# Substitutions in a nanobody against an HMA domain-containing protein

The target is an HMA domain-containing protein from Desulfovibrionales.

Target sequence: MTTIRISGMSCGHCTGSVTKALNAIPGISNVQVSLSPGQASFDAAPEVDLKAVVQTIRDLGFEAEL

Starting nanobody, numbered sequentially along the chain: QLQLVESGGGLVQAGGSLRLSCTASGSVLSEGWFRQGPGKEREFVAYILIISGYSYYADSVKGRFTISRDNAKNTLYLQMNSLKSEDTAVYYCAAKAIRGGIYTDVWGKGTRVTVSS

Structure prediction before any mutation:
């Protein structure tokens, strides 16, 4: 279980976009994204680079940190 | 069944270049490269999100490797420049697909890259 804190999501459309982006990453599973608190939780295989995952969320236009 | 077939591995001198290919037999949401060096755990190299075209790289390869995709050929490429002995590894193509509403990881069998000094 990994959790990334996310700021700047304002609606369910934003959480849907983050959910789709995370699910598209090889090695990521069990994705849950919430507005309150603003965060994403997921399982990551050992070979997944979490810095790249954070950057994927940032490229959607949100602030993100582990 | 979705299958990934890698090619392009081989022996190359340090400072040289090599291009890996990965052809997918069906539709994918993303593709990426992972590698496993001798005595090491498998590690992330790069991935690309197909719809957006955004790509992401491990710090160790930024500026030297370029991931790209030919969507018409359903083929992923990894252009590896300025190769170092530390890049010696089996390189695996990986993809995320969706089938029946379920996200699935698919892995290739790997292609060996050896960088000699």
């Amino acid at each position: 279980m990994t959790t990334i804190r996310i700021s700047g999501m304002s609606c369910g459309h934003c959480t849907g976009s983050v959910t789709k982006a995370l699910n598209a990453i090889p090695g990521i599973s069990n994705v849950q994204v919430s507005l309150s608190p603003g965060q994403a939780s997921f399982d990551a295989a050992p070979e997944v680079d979490l810095k790249a995952v954070v950057q994927t969320i940032r490229d959607l236009g949100f602030e993100a940190e582990l | 069944q979705l299958q990934l077939v890698e090619s392009g591995g081989g022996l190359v001198q340090a400072g040289g270049s090599l291009r890996l290919s990965c052809t997918a037999s069906g539709s994918v949401l993303s593709e990426g490269w992972f590698r496993q060096g001798p005595g090491k755990e498998r590690e992330f190299v790069a991935y690309i999100l197909i719809i957006s075209g955004y790509s992401y790289y491990a710090d160790s390869v930024k500026g030297r490797f370029t991931i790209s995709r030919d969507n018409a050929k359903n083929t992923l490429y990894l252009q590896m420049n300025s190769l170092k002995s530390e890049d010696t590894a089996v390189y695996y193509c990986a993809a995320k697909a969706i089938r029946g509403g379920i996200y699935t990881d698919v892995w290739g069998k790997g292609t060996r890259v050896t960088v000699s000094s």

All structures and binding outcomes here are computed predictions, not measurements.

## 1. Binder position 51

With glutamate in place of Ile51, the variant likely ranks above the starting design in predicted binding. Isoleucine has no consistent partner, whereas glutamate forms a salt bridge with target Lys20. This added charge pair probably explains the gain, and the variant becomes the current lead.

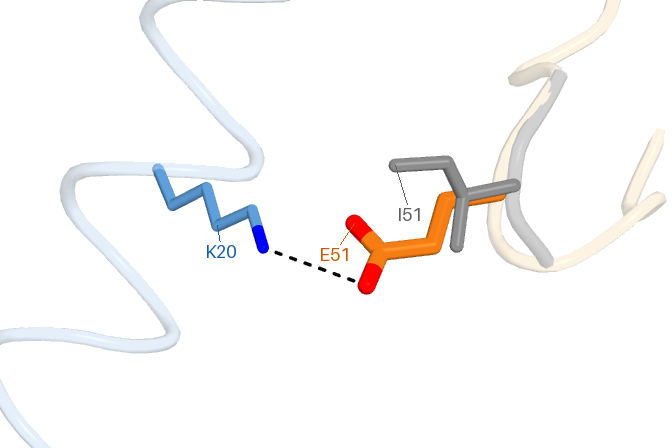
Glutamate (new side chain, orange) in place of binder Ile51 (old side chain, gray), with target Lys20 (blue). The close-ups each come from a single predicted structure, whose polar contacts are dashed; a bond that most other predictions lack is treated as absent in the text.

## 2. Binder position 29

The predicted outcome for glycine in place of Leu29, against the current lead, is a loss. Leucine rests against target Ala24, a contact that glycine gives up. Binder Tyr103 now meets that alanine, but binder Lys96 loses its hydrogen bond to the backbone of target Asn23. Lost packing and a more flexible loop may both contribute.

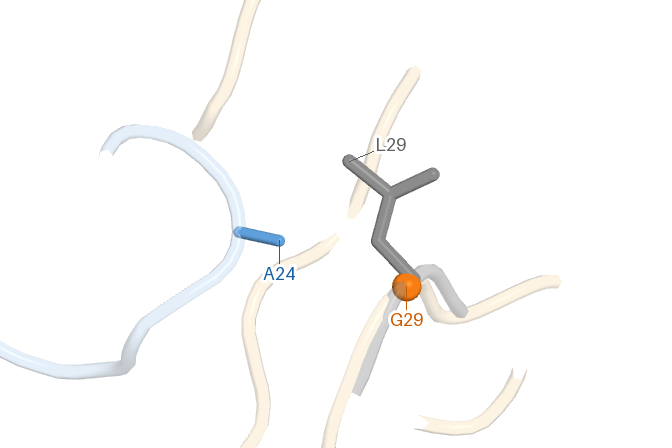
Glycine in place of binder Leu29, with target Ala24.

## 3. Binder position 56

Phenylalanine in place of Tyr56 seems to hurt predicted binding severely. Tyrosine lies against Gln55, Thr56 and Asp59 on a target helix and hydrogen-bonds to that aspartate. The variant cannot be placed reliably on the target. Since phenylalanine lacks only the hydroxyl, the hydrogen bond appears important.

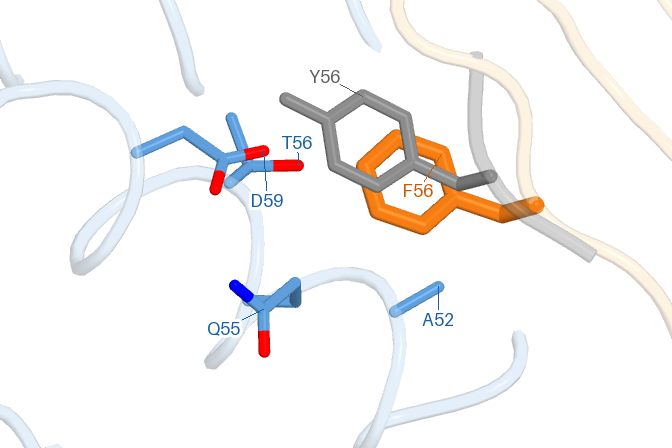
Phenylalanine in place of binder Tyr56, with target Gln55, Thr56 and Asp59.

## 4. Binder position 52

With aspartate in place of Ser52, the binder is expected to rank below the current lead. Serine makes no lasting contact, and aspartate only grazes target Leu60. A charge beside a hydrophobic side chain may lose favorable interactions with water and get nothing in return.

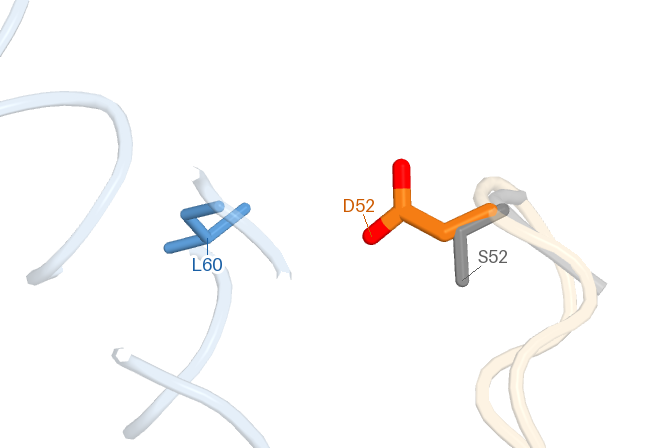
Aspartate in place of binder Ser52, with target Leu60.

## 5. Binder position 30

For threonine in place of Ser30, the computed outcome is a loss. Both residues hydrogen-bond to the backbone of target Ala24. Threonine also presses against target Ala24 and Pro26, but binder Leu49 loses touch with that alanine, so the extra methyl group may disturb the neighboring fit.

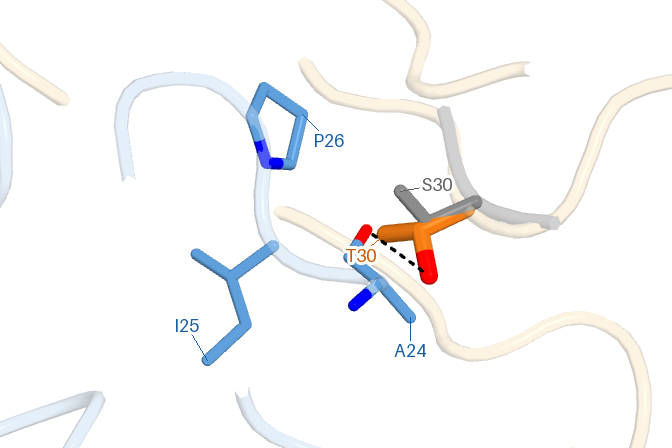
Threonine in place of binder Ser30, with target Ala24, Ile25 and Pro26.

## 6. Binder positions 51 and 105

Tryptophan in place of Glu51, with isoleucine in place of Asp105, seems to weaken modelled binding greatly. In the current lead, Glu51 pairs with target Lys20, while Asp105 touches target Pro26 and hydrogen-bonds to the backbone of target Gly27. No dependable complex emerges. Both polar contacts are presumably lost, but their effects cannot be separated.

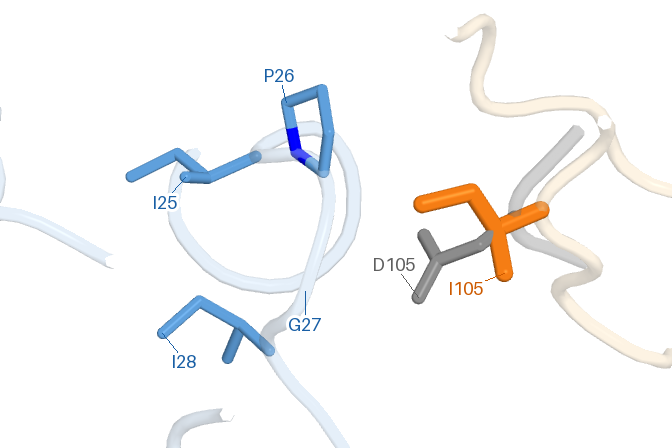
Isoleucine in place of binder Asp105, with target Pro26 and Gly27.

## 7. Binder positions 54 and 96

With lysine in place of Tyr54 and tryptophan in place of Lys96, predicted binding ranks far below that of the current lead. Tyr54 leans on target Asp59. Lys96 lies along target Asn23 and Ala24 and hydrogen-bonds to the target backbone at Asn23, Ile25 and Ile28. A bulky indole is unlikely to reproduce that network, though the variant's placement is uncertain and either substitution could be responsible.

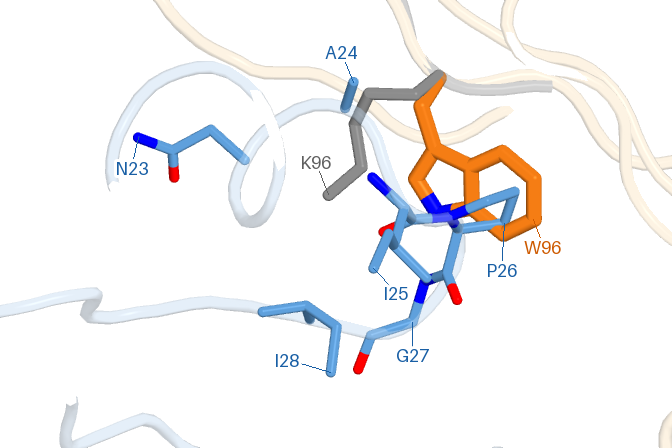
Tryptophan in place of binder Lys96, overlaid on the current lead's pose, with target Asn23 through Ile28.

## 8. Binder position 94

Relative to the current lead, tyrosine in place of Ala94 is a predicted loss. Alanine only brushes target Pro26, whereas tyrosine sits against it and hydrogen-bonds to the backbone of target Gly27. Binder Tyr47 also reaches the proline, but binder Asp105 loses its contacts with both residues. The large ring seems to displace an existing partner of this loop.

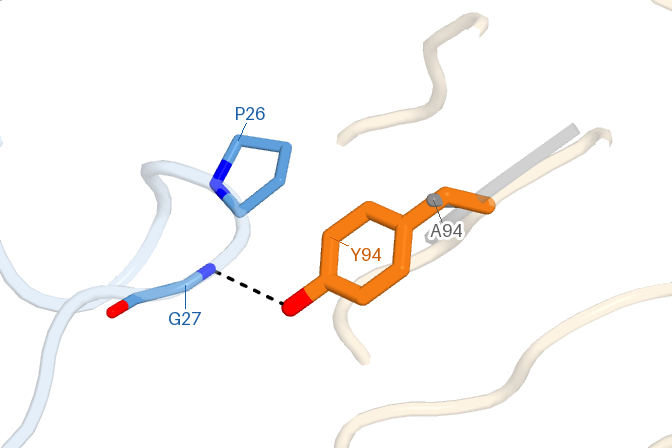
Tyrosine in place of binder Ala94, with target Pro26 and Gly27.

## 9. Binder position 56

Lysine in place of Tyr56 seems to damage computed binding badly. Although lysine could in principle pair with target Asp59, no reliable bound arrangement appears. A flexible, charged chain is apparently a poor replacement for tyrosine's combination of helix packing and hydrogen bonding.

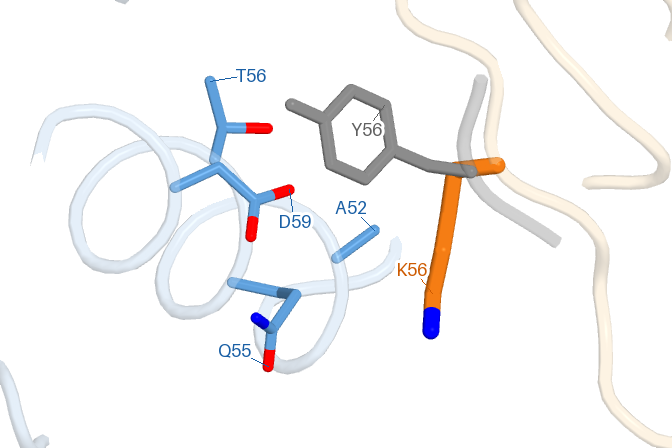
Lysine in place of binder Tyr56, with target Gln55, Thr56 and Asp59.

## 10. Binder position 52

With leucine in place of Ser52, the binder likely ranks alongside the current lead in predicted affinity. Serine has no regular partner, and leucine scarcely reaches target Leu60. An uncharged residue seems better tolerated here than aspartate, but brings no advantage, so serine stays.

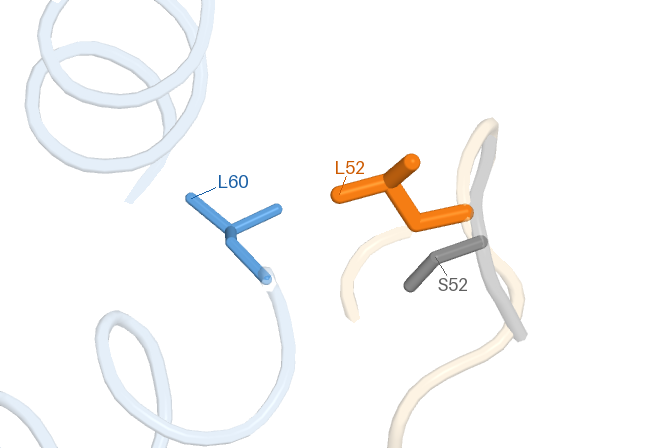
Leucine in place of binder Ser52, with target Leu60.

## 11. Binder position 96

The modelled outcome for methionine in place of Lys96 is a large loss. Methionine is similar in length but lacks the ammonium group that donates hydrogen bonds to the target backbone at Asn23, Ile25 and Ile28. The variant has no well-defined binding position, suggesting that these bonds, where a helix gives way to a loop, anchor the complex.

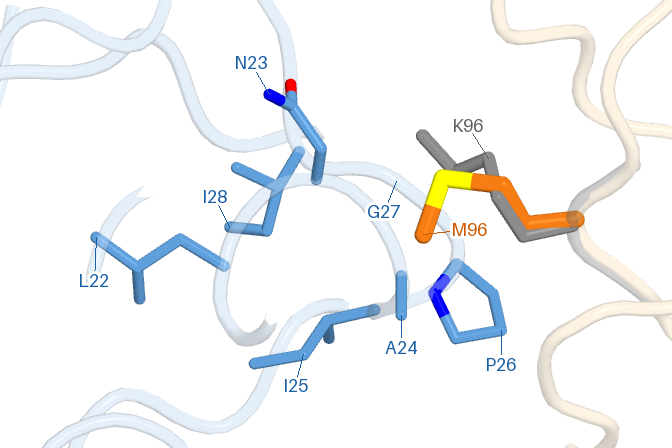
Methionine in place of binder Lys96, overlaid on the current lead's pose, with target Leu22 through Ile28.

## 12. Binder position 54

Arginine in place of Tyr54 seems to help predicted binding. It preserves tyrosine's packing against target Asp59 and adds a salt bridge to the same residue, the likely source of the gain. This variant, carrying Glu51 and Arg54, becomes the current lead.

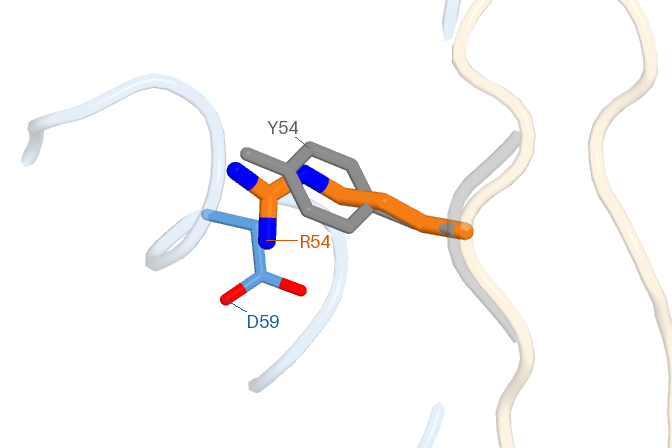
Arginine in place of binder Tyr54, with target Asp59.

## 13. Binder positions 29 and 96

With phenylalanine in place of Leu29 and asparagine in place of Lys96, the binder is expected to rank far below the current lead. Both original residues touch target Ala24, and the lysine hydrogen-bonds to the target backbone at Ile25 and Ile28. The new contacts cannot be assigned. Asparagine may be too short for these bonds, although phenylalanine could also contribute.

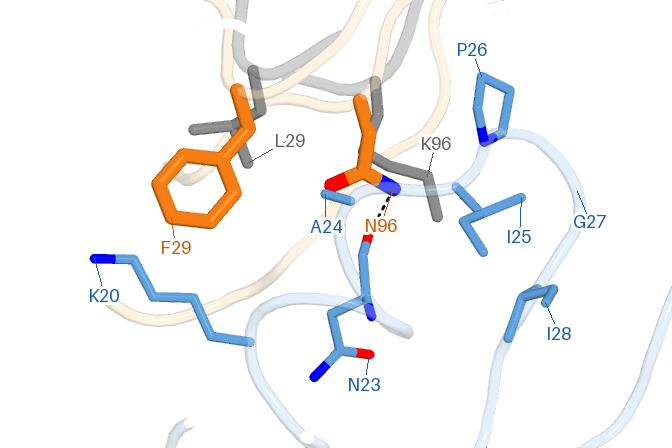
Phenylalanine in place of binder Leu29 and asparagine in place of binder Lys96, with target Lys20 and Asn23 through Ile28.

## 14. Binder position 56

For glutamine in place of Tyr56, the predicted outcome is a wash. Glutamine fits against target Ala52 and Gln55, keeps the hydrogen bond to target Asp59 and adds one to target Thr56. Meanwhile, binder Tyr47 loses its packing against target Ala52, and binder Arg54 loses its salt bridge. These changes may cancel, and tyrosine is retained.

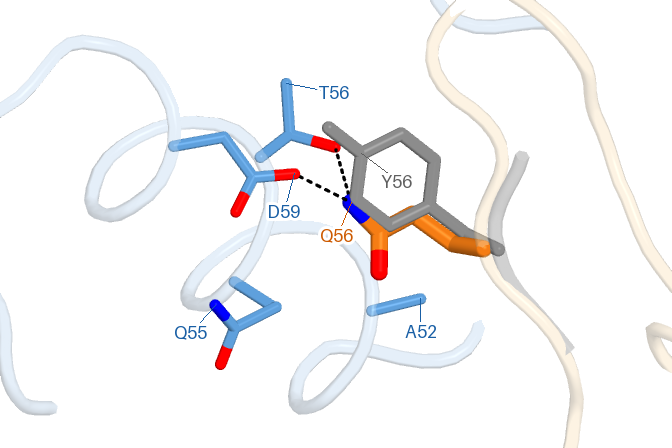
Glutamine in place of binder Tyr56, with target Ala52, Gln55, Thr56 and Asp59.

## 15. Binder positions 56 and 103

Serine in place of Tyr56, with threonine in place of Tyr103, seems to reduce computed binding sharply. Tyr56 spans target Gln55, Thr56 and Asp59, while Tyr103 rests on target Asn23. The smaller residues keep hydroxyls but probably lack the reach. No trustworthy complex results, and neither substitution can be blamed alone.

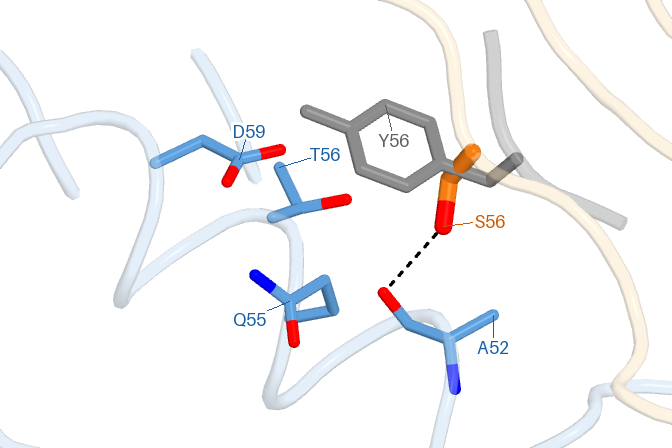
Serine in place of binder Tyr56, with target Gln55, Thr56 and Asp59.

## 16. Binder positions 51 and 96

With tryptophan in place of Glu51 and glutamine in place of Lys96, modelled binding falls far below that of the current lead. The bound geometry is unresolved, but tryptophan cannot form the salt bridge to target Lys20, and a neutral amide may hold the target backbone at Ile25 and Ile28 less well than lysine does. Either change could account for the drop.

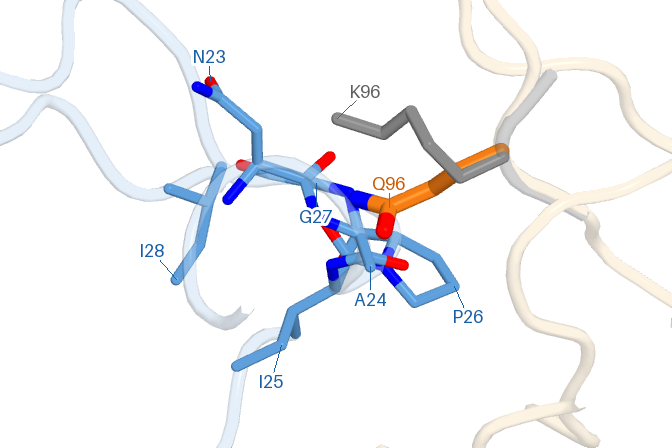
Glutamine in place of binder Lys96, overlaid on the current lead's pose, with target Asn23 through Ile28.

## 17. Binder positions 31 and 99

The predicted outcome for glutamine in place of Glu31, together with isoleucine in place of Arg99, is a gain. Neither position engages the target consistently before or after, so the contacts do not explain the result. Neither substitution can be credited alone, and both join the current lead.

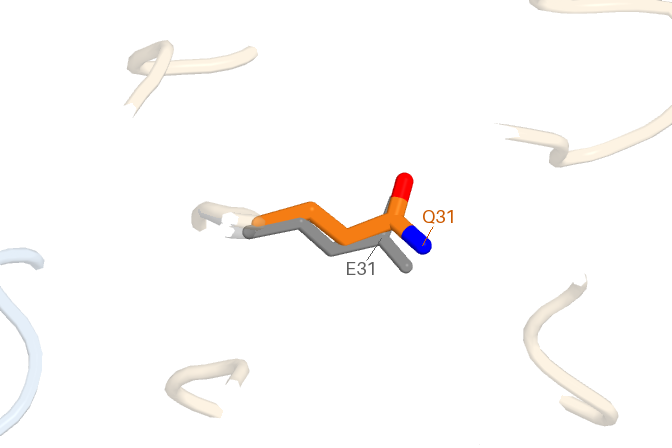
Glutamine in place of binder Glu31, with no target residue near enough to show.

## 18. Binder position 56

Leucine in place of Tyr56 seems to hurt predicted binding. It touches target Ala52 and Gln55 but gives up target Thr56 and Asp59, including the hydrogen bond. Binder Tyr47 also loses its packing and backbone hydrogen bond with target Ala52. Nonpolar contact alone appears insufficient here, and tyrosine stays.

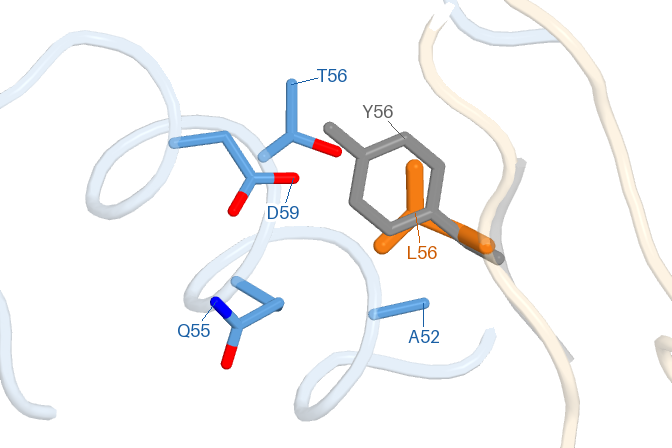
Leucine in place of binder Tyr56, with target Ala52, Gln55, Thr56 and Asp59.

## What the predictions favor

The best design overall is variant 17, which carries Gln31, Glu51, Arg54 and Ile99. It ranks far above the starting design in predicted binding, and its interface is modelled with confidence.

Final sequence: QLQLVESGGGLVQAGGSLRLSCTASGSVLSQGWFRQGPGKEREFVAYILIESGRSYYADSVKGRFTISRDNAKNTLYLQMNSLKSEDTAVYYCAAKAIIGGIYTDVWGKGTRVTVSS

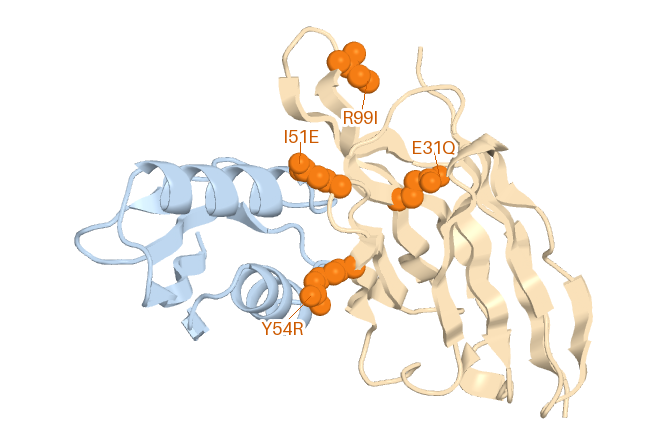
The final complex, with the target pale blue, the binder pale orange and side chains that differ from the start as orange spheres.

The predictions favor two main anchors on the binder. One is lysine at 96, which hydrogen-bonds to the backbone of the target loop. The other is a neutral side chain at 56 that both lies against the target helix and hydrogen-bonds to its Asp59: tyrosine, or about equally glutamine. Around them, complementary charges are preferred, with binder Glu51 facing target Lys20 and binder Arg54 facing target Asp59. Binder Gln31 and Ile99 are favored as a pair, for reasons that remain unclear.

Binder Leu29 and Ser30 are best kept beside target Ala24. Binder Tyr103 and Asp105 also look worth keeping, though each is changed only alongside another residue. The binder's Phe34, Arg42, Phe44, Tyr47, Leu49 and Asp59 make further modelled contacts, but no variant tests them.

The predictions disfavor removing the ammonium group at binder position 96, placing a nonpolar residue or lysine at 56, putting aspartate at 52, or adding bulk beside target Pro26 with threonine at 30 or tyrosine at 94.